Nanobody mutants against an archaeal L7Ae/L30e/S12e/Gadd45 family protein

The target is a ribosomal L7Ae/L30e/S12e/Gadd45 family protein from Archaea, and the binder is a nanobody.

Target sequence: MPKNQIDSVSGEIKKLLKSKRLIIGTQRTLKGLKEGKLQRVYVSSNCPASVRQDIAHYVRIHPVEIVEMEQPNEDVGVLCKKPFLISVLGLLKEGTA

Starting nanobody, numbered like the target, sequentially along its chain: QVQLQESGGGLVQAGGSLRLSCAGSGRTFSKSQDAWFRQAPGKEREFVSSIYLDVRGTVYRDSVKGRFTIARDNAANAVYLQMNSLKPEDTAVYYCAAYDEFEDEVYWGQGTQVTVSS

Co-folded model of the target and the binder:
């Protein structure tokens, strides 16, 4: 992977963390997905299979772009400044925040 | 304010078992991730295990897989860590933690000491 592409995804997340539109965590993201409130979902490289299956299920109901991150959930946690492993992030549609 | 309290720590010989409990007050249990961390003297706090409510997923640090089991009892408002086949390297202060994804807040317990003698 080109370094700029990897940095671009991480850079995008860092910018979005400053906004109120980025949802952090599996439970809140799945809720937003079920409710059709998301425009994008980011998944860590080691996101658990059961979580990926739930995301795929709801994306069939409410189509949403899925971005596969190169970072494992340990690194996504660090990126989000959380001591927790973060497997999933969600970007809210405009006007839902 | 969310408050977490660990219990169940103590001294145990290698190969033994302990069960840690984390009681919570003031939290919306259905809206949080729950986790156990540990910190040995002179080391940074490290992840041990976590449990996801809505997806029934569990995650374990590699060094504890197959030996430790995290469980959540919503009726008891508690999270447990069953620790089997304990080793001296498991000696640490164990902390329970909760991440409220909806409030975007992390809550920590005060910790409980686990000491595994060889």
């Amino acid at each position: 992977m080109p370094k700029n592409q990897i940095d671009s995804v991480s850079g995008e997340i860092k910018k979005l963390l400053k906004s109120k539109r980025l949802i952090i965590g599996t439970q809140r993201t799945l809720k937003g997905l079920k409710e059709g409130k998301l425009q994008r979902v980011y998944v860590s490289s080691n996101c658990p299979a059961s979580v990926r299956q739930d995301i795929a299920h709801y994306v069939r109901i409410h189509p949403v772009e899925i971005v596969e991150m190169e970072q494992p959930n340990e690194d996504v946690g660090v990126l989000c400044k959380k001591p927790f492993l973060i497997s999933v992030l969600g970007l809210l549609k405009e006007g839902t925040a | 304010q969310v408050q977490l309290q660990e219990s169940g720590g103590g001294l145990v010989q290698a190969g033994g078992s302990l069960r840690l409990s984390c009681a919570g007050s003031g939290r919306t249990f259905s809206k949080s991730q729950d986790a156990w961390f540990r910190q040995a003297p002179g080391k940074e706090r490290e992840f041990v295990s976590s449990i996801y409510l809505d997806v029934r997923g569990t995650v374990y640090r590699d060094s504890v897989k197959g030996r430790f089991t995290i469980a959540r009892d919503n009726a008891a408002n508690a999270v447990y860590l069953q620790m089997n086949s304990l080793k001296p390297e498991d000696t640490a202060v164990y902390y329970c933690a909760a991440y409220d994804e909806f409030e975007d807040e992390v809550y920590w317990g005060q910790g409980t000491q686990v000491t595994v003698s060889s």

Every structure and every binding outcome described here is a computational inference; none has been measured.

The first mutant carries Gln33Tyr/Asp104Phe and ranks far lower than the starting design, which stays the current lead. In the lead, Gln33 in CDR1 lightly touches target Phe84 and Leu85, while Asp104 in CDR3 forms a salt bridge with target Lys82. The mutant cannot be placed on the target with any confidence, so its new contacts are unknown. One likely factor is that phenylalanine has no charge to pair with Lys82, though the two replacements are not separated.

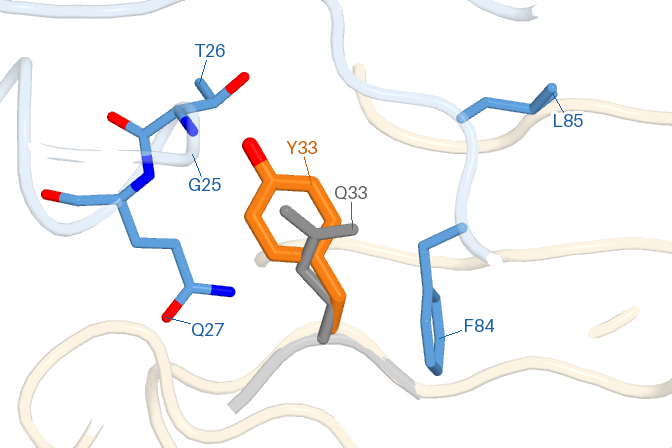
Gln33Tyr, laid onto the earlier design's pose, near target Phe84 and Leu85, with the old side chain gray, the new one orange and the target's residues blue. Here and below, any dashes link polar atoms that lie close in one sampled model; the discussion ignores those that don't recur across predictions.

Next comes Ser32Asp/Leu53Val, and the modelled interface deteriorates. The starting design remains the lead. Ser32 in CDR1 and Leu53 in CDR2 both sit at the edge of target Gln27, each with only a light touch, and neither replacement keeps a lasting contact there. Tyr99 in CDR3, itself unchanged, also loses its packing against target Ile24. Valine is shorter than leucine, which may explain why position 53 no longer reaches Gln27.

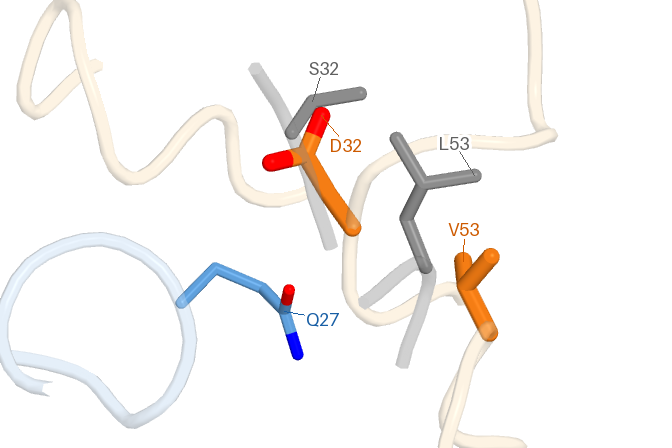
Close-up of Ser32Asp/Leu53Val beside target Gln27.

The mutant Gly57Asp/Tyr99Phe/Phe102Asp is predicted to diminish binding by a wide margin, and it is not carried forward. In the lead, Gly57 in CDR2 has no steady contact with the target. Tyr99 packs against target Ile24, Lys82 and Phe84, and Phe102, also in CDR3, lies against target Arg28 and Lys31. No trustworthy pose emerges for the mutant. An acidic residue near two basic ones should be tolerable on charge alone, so the contacts do not explain the drop.

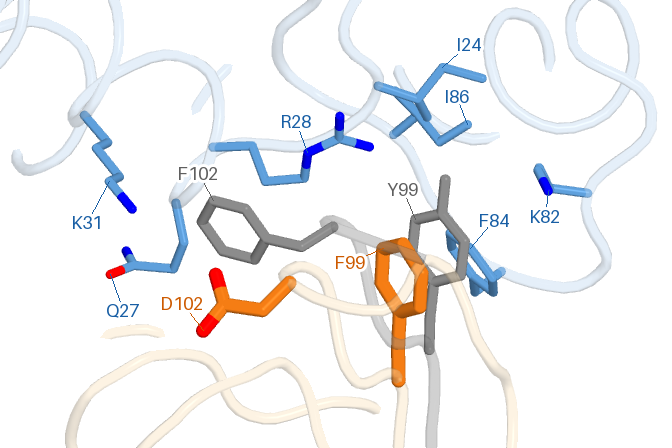
Close-up of Tyr99Phe/Phe102Asp, with target Ile24, Arg28, Lys31, Lys82, Phe84 and Ile86 among the residues drawn.

Gly57Asp/Tyr99Phe, the same set without the change at 102, ranks higher than the starting design and becomes the current lead. Asp57 now hydrogen-bonds to target Ser50, where glycine had no side chain to offer. Phe99 keeps the tyrosine's contacts with target Ile24, Lys82 and Phe84 and adds Ile86, plausibly because a ring without a hydroxyl suits these greasy neighbours. The two gains cannot be told apart. Set against the previous mutant, though, this result isolates Phe102Asp as harmful in this background.

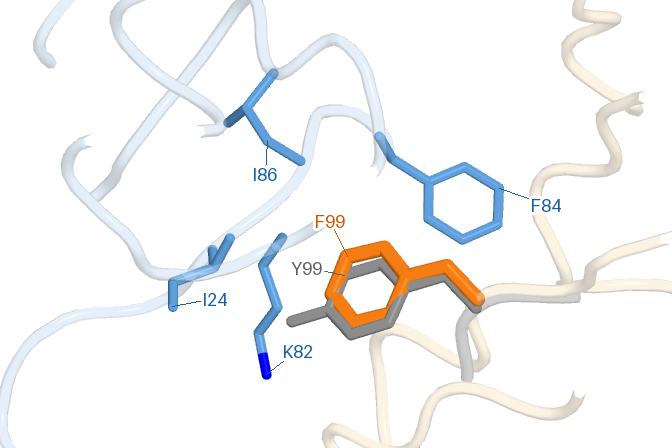
Close-up of Tyr99Phe among target Ile24, Lys82, Phe84 and Ile86.

With Ser32Arg/Phe99Val/Glu101Lys, the mutant falls far below the current lead, which is kept. Glu101 in CDR3 is a busy residue: it packs on target Gly25 and Gln27, and its side chain hydrogen-bonds to the backbone of Thr26, Gln27 and Arg28. Ser32 only brushes Gln27, and Phe99 fills the greasy patch around Ile24 and Phe84. The model gives no reliable placement for the mutant. Putting a positive lysine where glutamate sits, close to target Arg28, is probably unfavourable, but all three replacements may contribute.

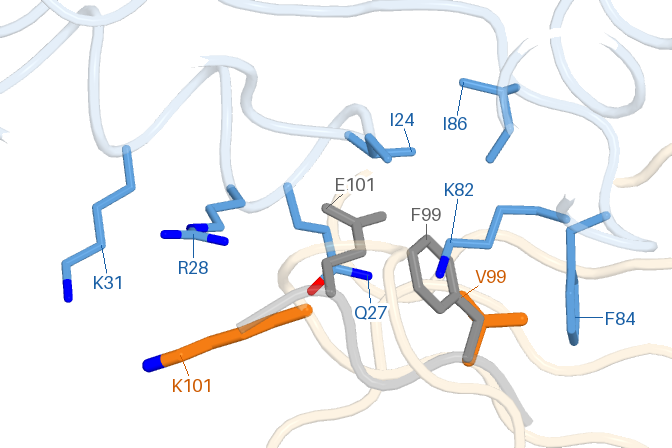
Glu101Lys/Phe99Val, laid onto the earlier design's pose, with target Ile24, Gln27, Arg28, Phe84 and Ile86 among the residues drawn.

The replacements Asp34Trp/Asp57Leu/Phe102Glu make the modelled interface deteriorate severely, so the lead does not change. Asp34 in CDR1 merely grazes target Phe84, and Trp34 has no steady contact at all. Leu57 loses the hydrogen bond to target Ser50, as expected of a side chain that cannot form one. Phe102 packs on target Gln27, Arg28 and Lys31 in the lead, whereas Glu102 keeps only a faint touch on the two basic residues. Which loss matters most is unresolved.

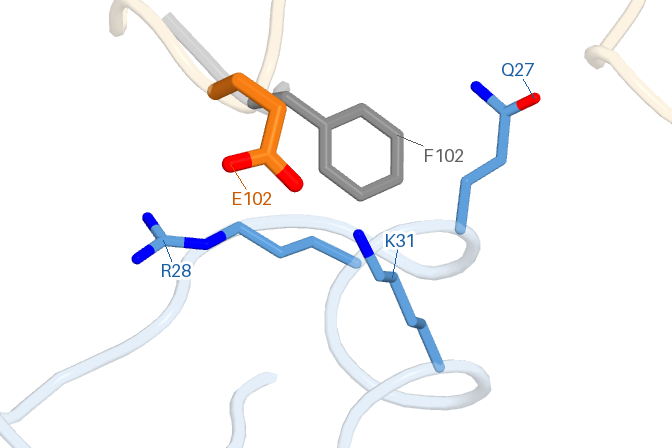
Close-up of Phe102Glu near target Gln27, Arg28 and Lys31.

Ala97Met/Glu101Asn/Val106Ile, all in CDR3, ranks far lower and is dropped. Ala97 packs on target Phe84, and Val106 packs on target Pro83 and Phe84. Glu101 again supplies its hydrogen bonds to the backbone of target Thr26, Gln27 and Arg28. The mutant has no dependable pose. Asparagine is shorter than glutamate and uncharged, so it may not replace those bonds; the larger side chains at 97 and 106 are tested only in this company.

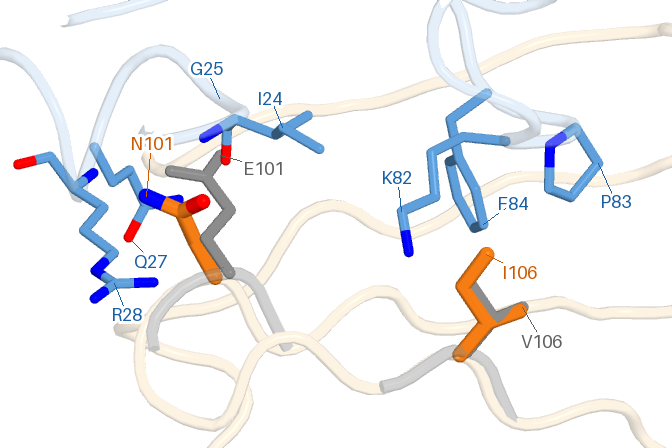
Glu101Asn/Val106Ile, laid onto the earlier design's pose, with target Gly25, Gln27, Arg28, Pro83 and Phe84 among the residues drawn.

For Ser32Asp/Leu53Thr, binding is predicted to weaken greatly, and the current lead stands. Both residues touch target Gln27 only lightly before the change, and afterwards the model settles on no convincing pose. Such small contacts do not account for so large a drop. Aspartate at 32 has now lost alongside both valine and threonine at 53, so neither position is cleared or blamed by itself.

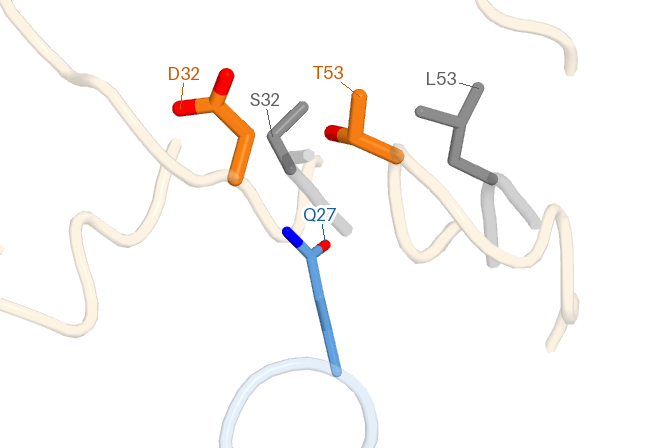
Close-up of Ser32Asp/Leu53Thr beside target Gln27.

The mutant with Asp57Val/Phe99Leu also ranks far below the lead, which is retained. Asp57 holds its hydrogen bond to target Ser50, and Phe99 packs against target Ile24, Lys82, Phe84 and Ile86. Neither new side chain can be located confidently. Leucine at 99 is still greasy but lacks the flat aromatic ring, which may leave this patch less well covered, while valine at 57 cannot make a side-chain hydrogen bond.

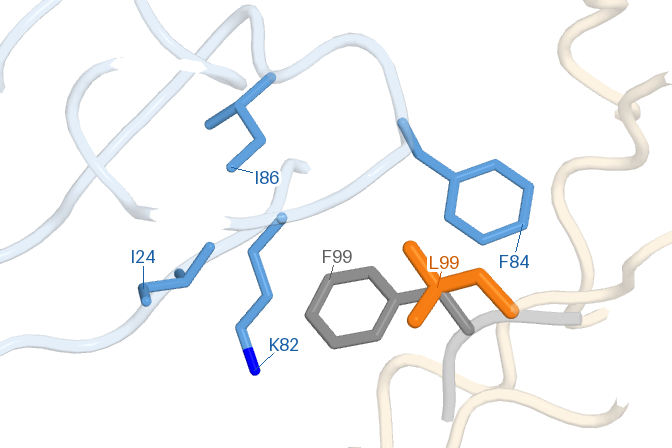
Close-up of Phe99Leu with target Ile24, Lys82, Phe84 and Ile86.

Asp57Asn/Phe99Trp ranks lower than the current lead, though not drastically so, and is set aside. On paper little is lost: Asn57 keeps the hydrogen bond to target Ser50, and Trp99 holds all four of phenylalanine's contacts while adding target Gly25. Elsewhere, however, Val106 gives up its packing on target Pro83. Tryptophan is bulkier than phenylalanine and may crowd its surroundings, so here more contact at one position does not bring a better prediction overall.

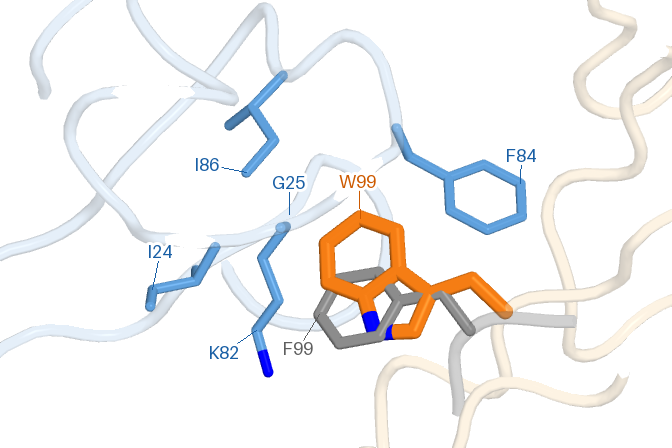
Close-up of Phe99Trp with target Ile24, Gly25, Lys82, Phe84 and Ile86.

When Asp34Gly/Val59Thr is introduced, the modelled interface becomes far worse, and the lead is unchanged. Asp34 touches target Phe84 only slightly. Val59, in CDR2, packs on target Leu85. The mutant yields no credible pose, so what replaces these contacts is unknown. Threonine is close to valine in size but carries a polar hydroxyl, which probably suits greasy Leu85 less well; the glycine at 34 could also play a part.

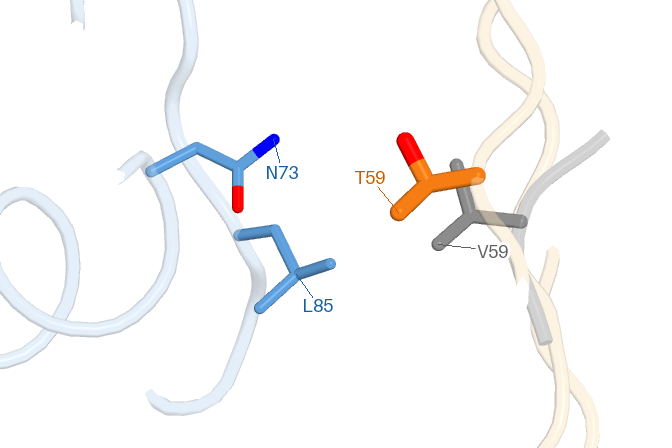
Close-up of Val59Thr near target Asn73 and Leu85.

Phe29Pro/Phe99Trp is predicted to diminish binding, again by a moderate step, and the lead holds. Position 29 in CDR1 has no steady contact with the target before or after. Trp99 keeps target Ile24, Phe84 and Ile86 and gains Gly25, but its packing on Lys82 is gone. This is tryptophan's second loss at 99, with a different partner each time, which fits the idea that the larger ring is a poorer match, although neither mutant tests it alone.

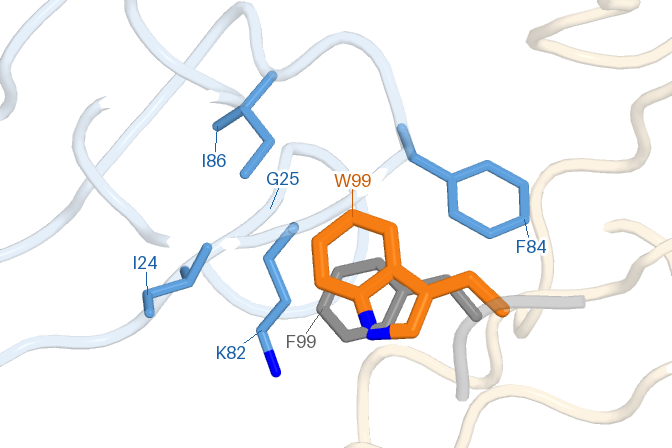
Close-up of Phe99Trp with target Ile24, Gly25, Lys82, Phe84 and Ile86.

Lys31Ser/Ala98Val ranks higher, and both replacements enter the new current lead. The binder's Lys31, in CDR1, barely meets target Gln27, whereas Ser31 packs on it. Val98 in CDR3 touches target Phe84 as lightly as the alanine did. Around them, Asp54 gains packing on target Gln27 and Val55 on target Val51, while Phe47 loses target Leu85 and Asp57 loses its hydrogen bond to Ser50. Removing a positive charge near the target's basic Arg28 may help, but the credit is shared.

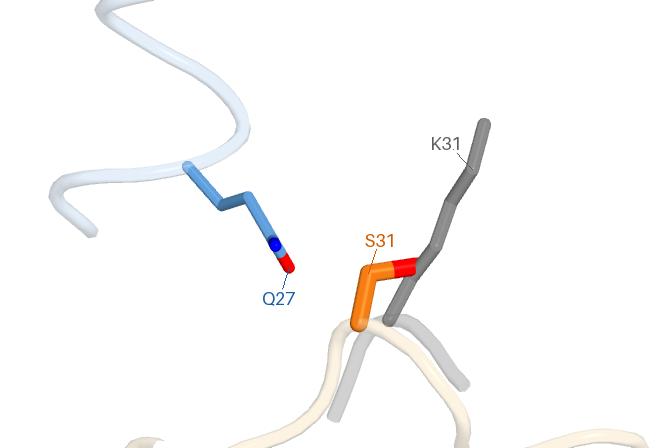
Close-up of Lys31Ser beside target Gln27.

The next replacements, Ser32Lys/Asp104Ile, send the mutant far down the ranking, and the lead stays in place. Ser32 has no steady target contact in this lead. Asp104 still forms its salt bridge with target Lys82. With the mutant's pose uncertain, the safest inference is that uncharged isoleucine cannot stand in for aspartate opposite Lys82. Phenylalanine at 104 fared just as badly earlier, though both times another residue changed too.

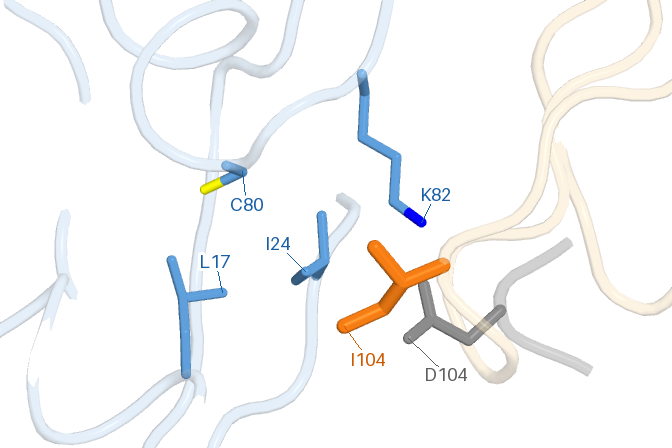
Asp104Ile, laid onto the earlier design's pose, near target Leu17, Ile24, Cys80 and Lys82.

Ser50Gly/Asp54Asn/Phe99Tyr brings another steep predicted loss, and none of it is kept. Tyr99 retains every packing contact of Phe99, with target Ile24, Lys82, Phe84 and Ile86. The visible damage is in CDR2. The binder's Ser50 loses a light touch on target Leu85, its Asp54 loses target Gln27, and unchanged Tyr52 loses its packing on target Thr26 and Gln27 and its side-chain hydrogen bond to the backbone of Gln27. Glycine's lack of a side chain may loosen this loop, but that remains a guess.

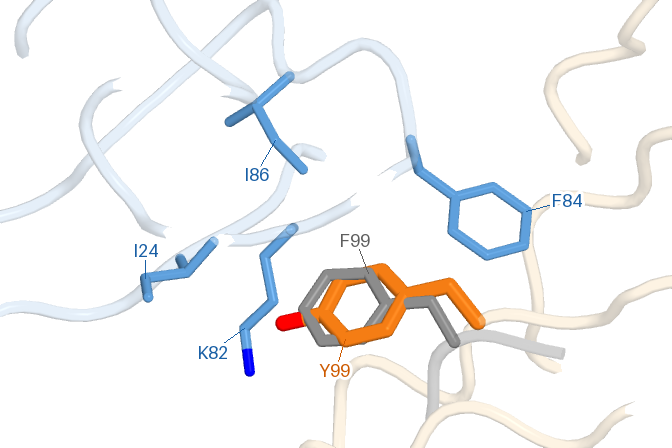
Close-up of Phe99Tyr with target Ile24, Lys82, Phe84 and Ile86.

In the mutant Thr58Pro/Val59Phe/Phe102Asp, the modelled interface improves, and all three replacements pass into the new current lead. Position 58 has no steady contact either way. Phe59 keeps valine's packing on target Leu85 and adds Pro48, as its larger ring might allow. Asp102 only grazes target Arg28 and Lys31. Ser31 now also packs on Arg28, the backbone of Ser32 hydrogen-bonds to Gln27, and Phe37 packs on Phe84. In exchange, Tyr52 loses its bond to the Gln27 backbone, Asp54 its packing on Gln27, and Val55 its packing on Val51. Phe102Asp, harmful earlier, is at least tolerated in this company.

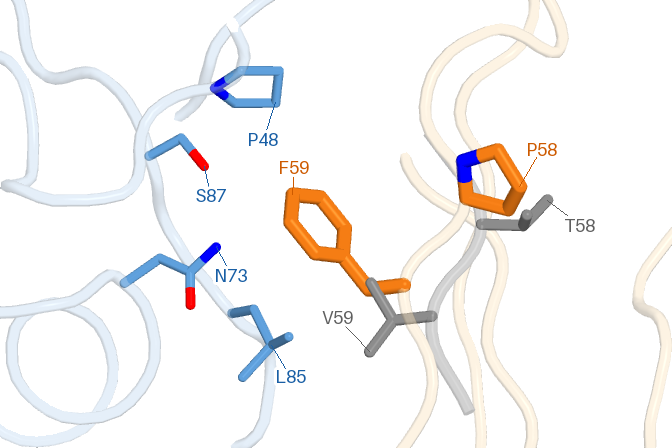
Close-up of Val59Phe/Thr58Pro near target Pro48, Asn73, Leu85 and Ser87.

Ser31Lys/Phe99Glu ranks far lower than the lead, which survives. Ser31 packs on target Gln27 and Arg28, but Lys31 finds no steady contact. Glu99 keeps only target Phe84 and loses Ile24, Lys82 and Ile86, a plausible result of placing a charged side chain in a largely greasy patch. Further losses include Gln33's hydrogen bond to the backbone of Leu85, Tyr52's hydrogen bond to Thr26, and Glu101's packing on Gly25.

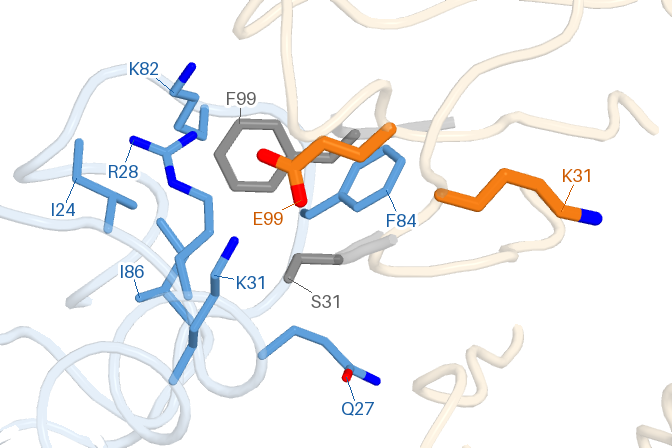
Close-up of Phe99Glu/Ser31Lys, with target Ile24, Gln27, Arg28, Lys82, Phe84 and Ile86 among the residues drawn.

The best design overall is therefore the lead that entered this last comparison. It carries Lys31Ser, Gly57Asp, Thr58Pro, Val59Phe, Ala98Val, Tyr99Phe and Phe102Asp, and it ranks far higher than the starting nanobody.

Best design: QVQLQESGGGLVQAGGSLRLSCAGSGRTFSSSQDAWFRQAPGKEREFVSSIYLDVRDPFYRDSVKGRFTIARDNAANAVYLQMNSLKPEDTAVYYCAVFDEDEDEVYWGQGTQVTVSS

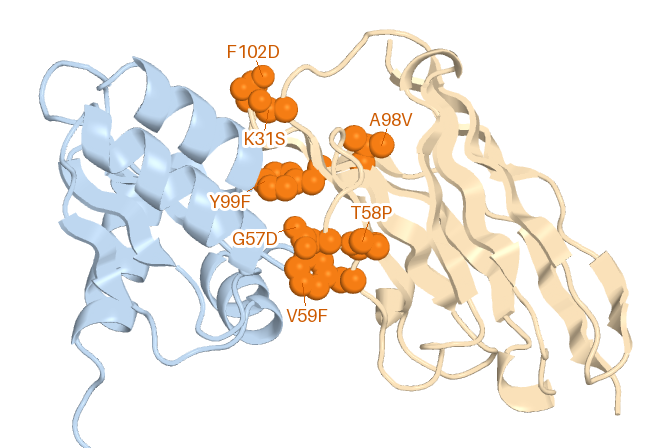
The whole final complex, with the target pale blue, the binder pale orange and the side chains that differ from the start shown as orange spheres.

What this target wants, according to the predictions, is a greasy centre framed by well-placed polar and charged groups. At 99, phenylalanine is favored against target Ile24, Lys82, Phe84 and Ile86; valine, leucine, tryptophan, tyrosine and glutamate all rank lower, though always with other changes. At 59, a large aromatic side chain covers target Pro48 and Leu85, and the mutant with threonine there does poorly. Ala97 and Val106 complete the greasy contact, and their enlargement fails in the one combination tried. Phe37, Phe47 and Trp108 add framework contacts that are never tested.

Around that centre, the predictions favor keeping Glu101, whose side chain bonds to the backbone of target Thr26, Gln27 and Arg28, and Asp104, which pairs with Lys82. Every mutant that replaces either one ranks far lower. Asp57 can hydrogen-bond to target Ser50, and greasy replacements there lose out, yet one lead ranks well without that bond, so it looks helpful rather than essential. Arg56 also forms a salt bridge with target Asp54 in the best design.

Near target Gln27 and Arg28, a small serine at 31 looks better than lysine. Charged residues at 32, of either sign, appear only in losing mutants, so serine is the cautious choice. Position 102 depends on its surroundings: aspartate hurts in one background and is accepted in another. The main things to avoid are positive charge beside the target's basic patch, charge or excess bulk at 99, and the loss of the acids at 101 and 104.